# Reading a nanobody interface with RsfS

The target is RsfS, a ribosomal silencing factor that keeps the two ribosomal subunits from joining.

Target sequence: MIEQALIESRNWAEVAFDAADDMQASNIVLLDVQEACEFADYFVILTADSSRQLRALVEDIEEQMSAVGAHLHHVEGTHNSGWILMDYGGVIVHMMGPDERDYYGLENVWPEARRIRIIP

Starting nanobody: QVQLVESGGGLVQPGGSLRLSCAASGITSTIYFAGWYRQAPGKQRELVARSRGSSYTFYADSVKGRFTISRDNDKSTVYLQMNSLKPEDTAVYYCNILVIDLDGPGIRTSWGQGTQVTVSS

Co-folded model of the target and the binder:
């Protein structure tokens, strides 16, 4: 119910996507997982080249998301782990290093998911 | 591959209680997302309860106050305590989990085969 009532999930996903682009992350994908994943509406997946960039992305994305009322429920991973997940409920932000991005292939885990926006 | 086995279903009278279990095997990480769903004959599967992280839970209005989702990460098991059962709770109950394994294959998700709950006099 509350997860489906978050019609702002698309707006929140766009905010995270734009913040990642502004911070010069690479390979940014907005993925619509509404019909494939039981736990979220959208993934925003991005690549960061260093622990410093990952740290900066975490801070800036949280600032931008907080400004539009998106509540951060949990963060999984650390700046040194090569994969950080920020759980906003309907939107989950995935930040990976280049090697982790290629290894996990997260955007291919749900074949029915639709890529809405892509920045190489 | 995560394999899930639901158990604890059965036949119970109205007002009774059941505790469903969803045991996960093939994982070495904690369960982050877990949900219980049910499907009555001729109806679409519906969300019953959901858990994410250590303290966030959600319940469908039809079960709020009567059902409780919980989990034991040491046993990789998710539970649904069902109290004050009603005939309209009759359905096959399914468990769905998502595991985040940063030291392994990444994200893994799975559904169980289901366990039947029947509430009748």

The site spans a strand surface bearing target H74, W83, L85 and D87, with loop residues E38, F39 and W110 nearby. Numbering runs sequentially along each chain, not by an antibody scheme. Every structure and binding outcome here is computed, and none is measured. Mutations are always in the binder, and each variant is built on and compared with the reference, the best design so far.

## 1. I31Y and G53N

Neither I31 in CDR1 nor G53 in CDR2 holds a steady contact. Do I31Y and G53N hurt or help binding?

They are predicted to help, and become part of the reference. Y31 packs on target H74, E76 and L85, and N53 hydrogen-bonds to H74, while binder Y32 gives up its contacts. The new side chains probably cover the strands better, though their contributions cannot be separated.

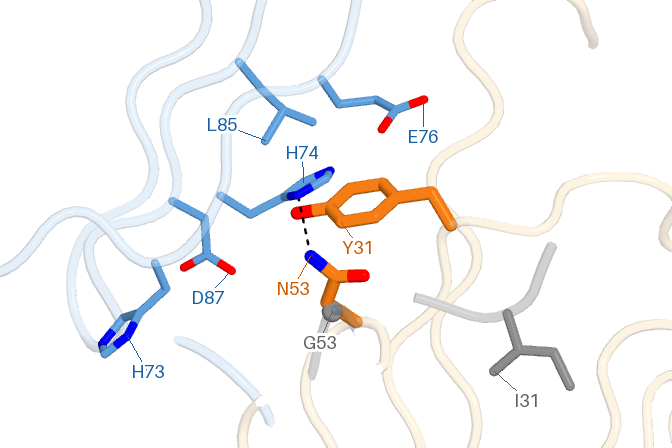
I31Y and G53N near target H74, E76 and L85, with the old binder laid onto the new pose, old side chains gray, new ones orange and target residues blue. Throughout, dashed lines are the polar contacts of just the one model drawn; the text goes by what most predictions agree on, which may be fewer bonds.

## 2. S54D, S55D, I100L and L102P

The CDR2 serines have no steady partners. In CDR3, I100 touches target W83 and L85, and L102 touches E76 and W83. Is this a gain-of-binding variant?

Yes, it is predicted to gain binding, and all four mutations stay. The aspartates find no steady partner, and L100 keeps the old contacts. P102 adds target G77 and L85, plus a backbone hydrogen bond to Y104. Proline may steady the loop, but its effect is not isolated.

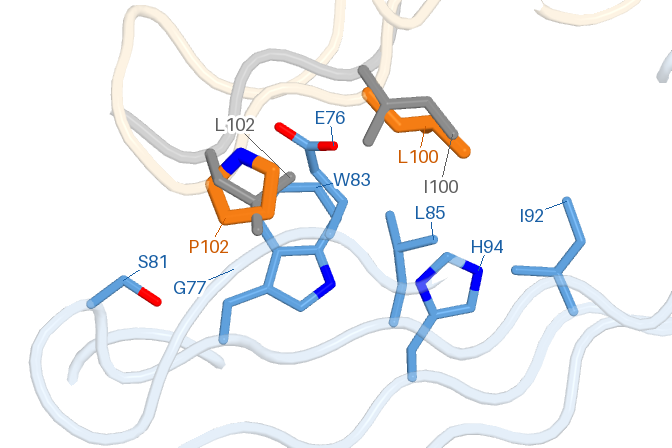
L102P and I100L beside target E76, G77, W83 and L85.

## 3. Y31L and P102L

Y31 now also hydrogen-bonds to target D87, and P102 rests against E76, G77, W83 and L85. Do two leucines make a better, worse or equivalent binder?

A far worse one, by prediction, and no reliable pose emerges. Leucine at 102 was tolerated earlier, so suspicion falls on losing the tyrosine.

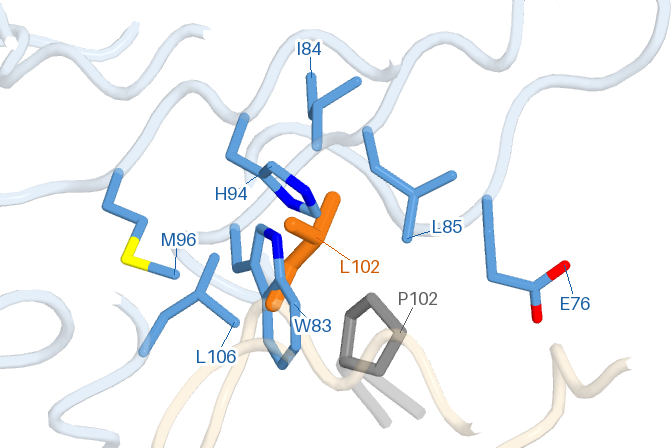
P102L near target E76, W83 and L85, with the variant laid onto the earlier pose.

## 4. L98V

In CDR3, L98 lies against target F39 and W110. Would ordering L98V give us a better binder?

No, we should expect a worse one. V98 touches only F39. With one carbon fewer, it may fill this aromatic corner less well.

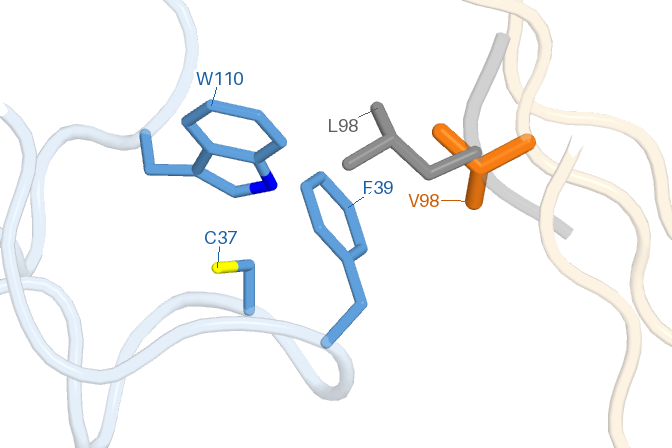
L98V beside target F39 and W110.

## 5. Y56N and F58K

Neither CDR2 aromatic has a steady partner in the reference. Do Y56N and F58K strengthen binding?

Yes, modelled binding strengthens, and both carry forward. N56 remains unengaged, but K58 forms a salt bridge with target E38, which binder L47 now touches too. The charge pairing is a plausible, unisolated cause.

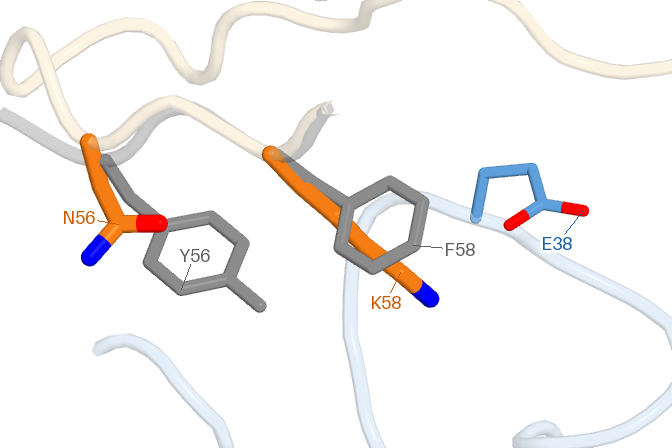
Y56N and F58K with target E38, the old binder laid onto the new pose.

## 6. F33Y, R52K and N53D

F33 in CDR1 packs on target F39 and I92. R52 in CDR2 pairs with D87 and hydrogen-bonds to the backbone of F39 and G89, while N53 grazes H74. Do these conservative mutations hurt or help?

They hurt predicted binding badly. Y33 trades target I92 for E38, K52 keeps the polar links, and D53 has no steady contact. The contacts hardly explain so large a loss, though an added negative charge may suit this acidic area poorly.

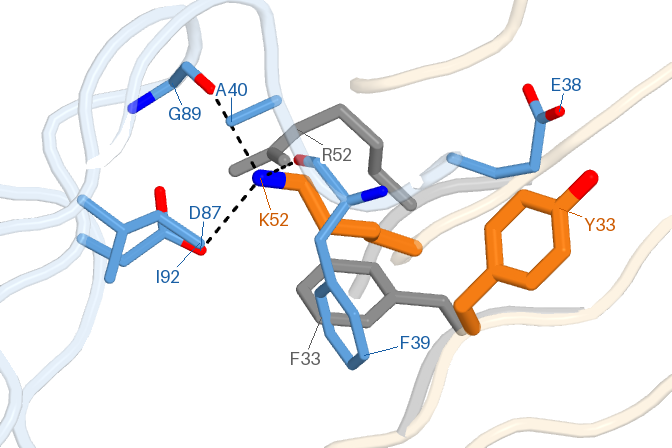
R52K and F33Y near target E38, F39, D87 and I92.

## 7. T109Y

Binder T109 in CDR3 makes no lasting contact. Should T109Y count as a gain-of-binding variant?

Yes, a gain is predicted, and the reference is updated. Y109 packs on target V109 and W110 and hydrogen-bonds to W110. The long aromatic side chain apparently reaches surface that threonine cannot.

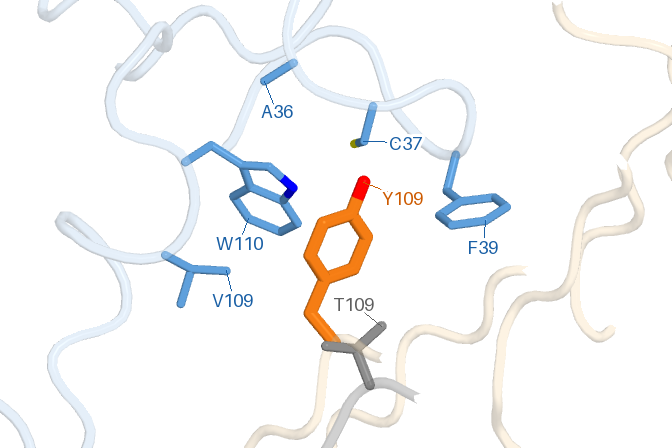
T109Y beside target V109 and W110.

## 8. Y31T

Y31 covers target H74, E76, L85 and D87, hydrogen-bonding to the last. Is Y31T better, worse or equivalent?

It is predicted to be far worse. T31 contacts only target E76, albeit with a hydrogen bond. A hydroxyl on a short side chain seems unable to replace the ring's reach.

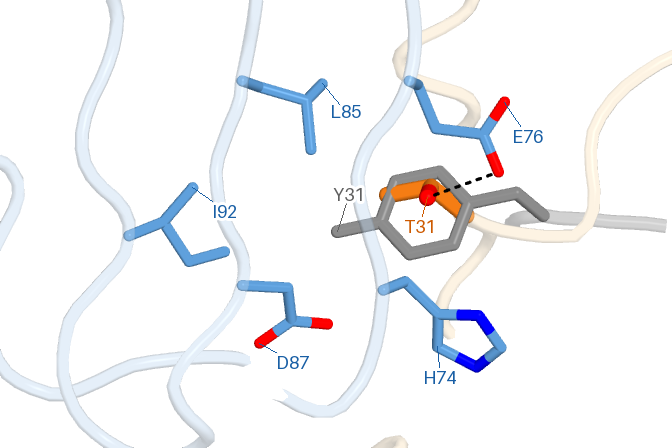
Y31T near target H74, E76, L85 and D87.

## 9. Y31L

The same tyrosine, spanning the same four target residues, now becomes leucine. Would Y31L alone be worth ordering?

No, the prediction is a much worse binder, without a trustworthy pose. This mutation could therefore account for variant 3 by itself. Hydrophobic bulk is apparently no substitute for a flat ring with a polar tip.

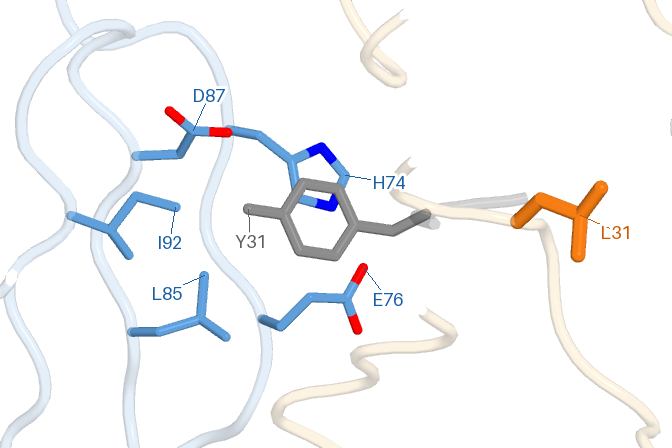
Y31L near target H74, E76, L85 and D87, with the variant laid onto the earlier pose.

## 10. L100M

L100 sits on target W83 and L85. Does L100M strengthen binding?

No, computed binding stays about the same, so leucine remains. M100 keeps target W83, leaves L85 and reaches F43 and H94. One hydrophobic fit seems to replace another.

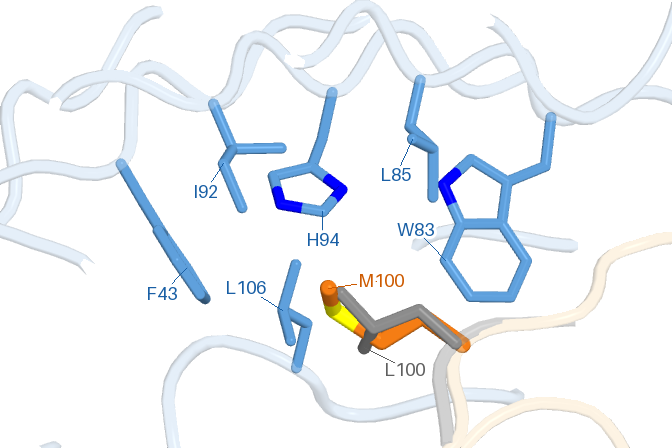
L100M among target F43, W83, L85 and H94.

## 11. Y31F, G106R, I107V and Y109S

Y31 bonds to target D87, and binder Y109 to W110. In CDR3, G106 brushes target W83 and Y104, while I107 packs on both and on target L106. Does this set hurt or help?

It is predicted to hurt severely, and the pose becomes uncertain. Y31F removes a bonding hydroxyl, I107V and Y109S shrink packing side chains, and G106R adds bulk and charge. Any could contribute.

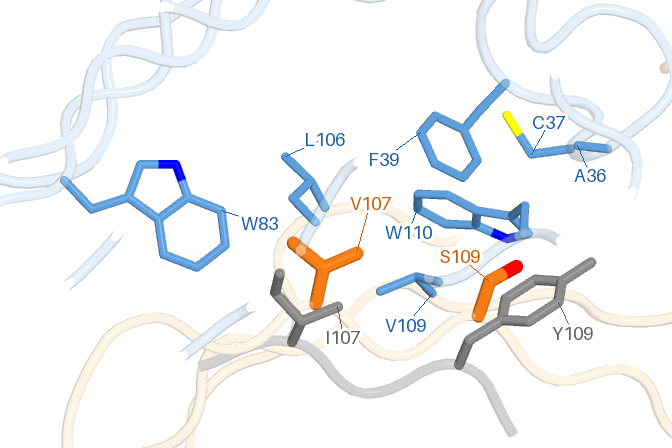
I107V and Y109S near target W83, L106, V109 and W110.

## 12. L100R and G106L

L100 contacts target W83 and L85, and binder G106 only skims W83 and Y104. Does this variant gain binding?

No, it suffers a large predicted loss and has no dependable pose. Arginine may put charge on a hydrophobic patch, or the loop may need glycine's flexibility. Both variants that replace G106 fare badly, but neither changes it alone.

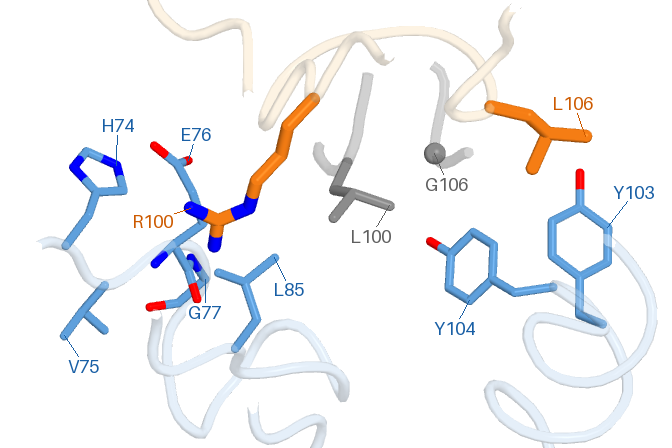
L100R and G106L near target E76, L85 and Y104, with the variant laid onto the earlier pose.

## 13. G35T

G35, at the end of CDR1, lies just within reach of target F39. Is G35T better, worse or equivalent?

Worse, in the prediction. T35 only grazes target E38, and binder Y109 loses target V109. These small shifts offer no clear explanation.

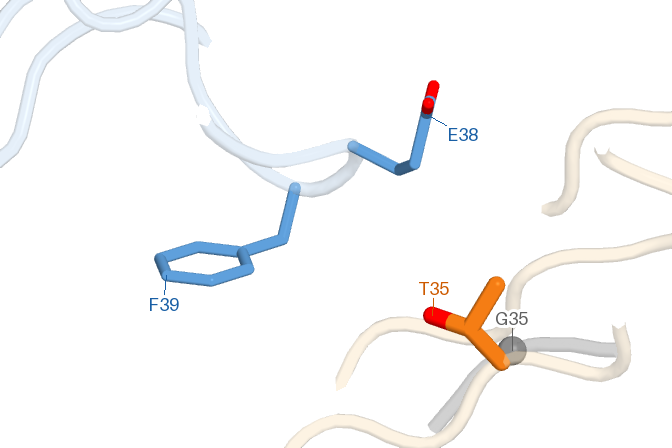
G35T near target E38 and F39.

## 14. R50G and L100M

R50 in CDR2 packs on target E38 and F39 and hydrogen-bonds to the E38 backbone. L100 touches W83 and L85. Should we order this pair?

No, a far worse binder is expected. G50 has no steady contact, and binder K58 loses its salt bridge, while M100 keeps both partners and adds target H94. Since L100M alone is neutral, losing the arginine is the likely cause.

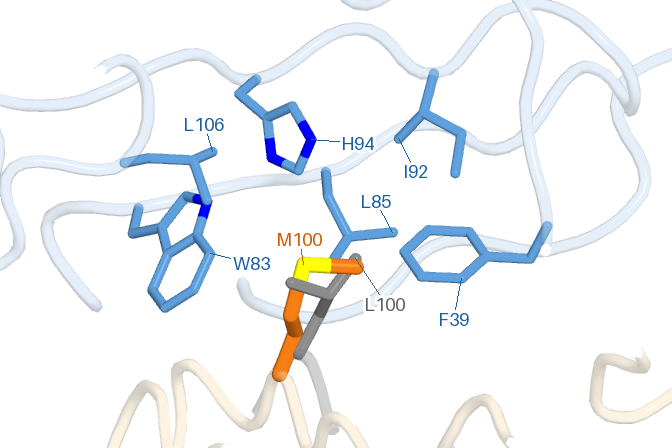
L100M near target W83, L85 and H94.

## 15. A34P, L98I and L100I

Binder A34 in CDR1 brushes target F39, L98 packs on F39 and W110, and L100 on W83 and L85. Do these mutations strengthen binding?

Yes, predicted binding strengthens, and all three are kept. P34 has no steady contact, I98 touches only target F39, and I100 bridges F39 and W83. Target E38 gains a hydrogen bond from binder Y37 and a salt bridge from R50, though R50 and R52 lose hydrogen bonds to the target backbone. This repacking may explain the gain, and it shows that position 98 need not touch W110.

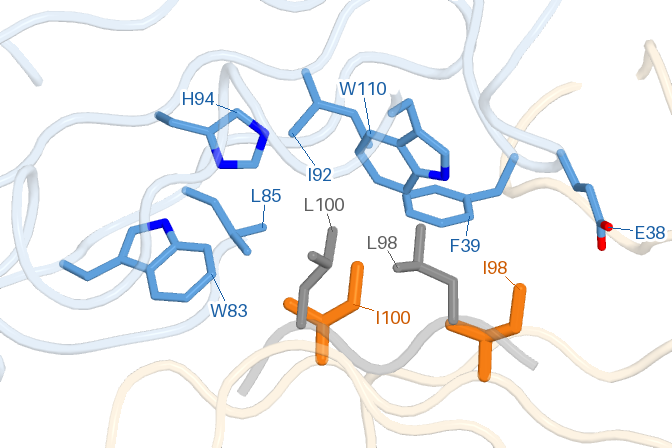
L100I and L98I near target F39, W83, L85 and W110.

## What RsfS wants from a binder

Variant 15 is the best overall, with a confidently modelled interface and far better predicted binding than the start.

Final nanobody: QVQLVESGGGLVQPGGSLRLSCAASGITSTYYFPGWYRQAPGKQRELVARSRNDDNTKYADSVKGRFTISRDNDKSTVYLQMNSLKPEDTAVYYCNIIVIDPDGPGIRYSWGQGTQVTVSS

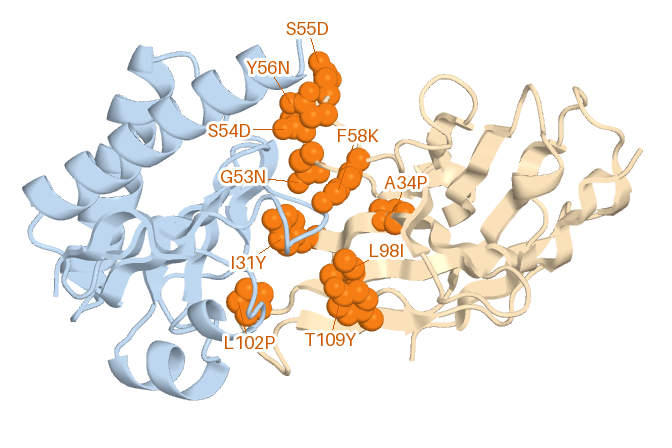
The final complex, with the target pale blue, the binder pale orange and side chains that differ from the start as orange spheres.

On the strands, the predictions favor tyrosine at binder position 31, covering target H74, E76 and L85 and bonding to D87. Around the acidic loop they favor positive side chains: binder R50 and K58 by target E38, and R52 by D41.

In CDR3 they favor leucine or isoleucine at 98 against target F39, an aliphatic residue or methionine at 100 against W83, and P102 and I107 packed alongside. Tyrosine at binder 109 also helps when introduced, although it is not among the final steady contacts.

They argue against shrinking binder Y31 or L98, removing R50, or putting threonine at 35. Arginine at 100, replacing G106, and the F33Y, R52K and N53D trio also look risky, though these are tested only in combination.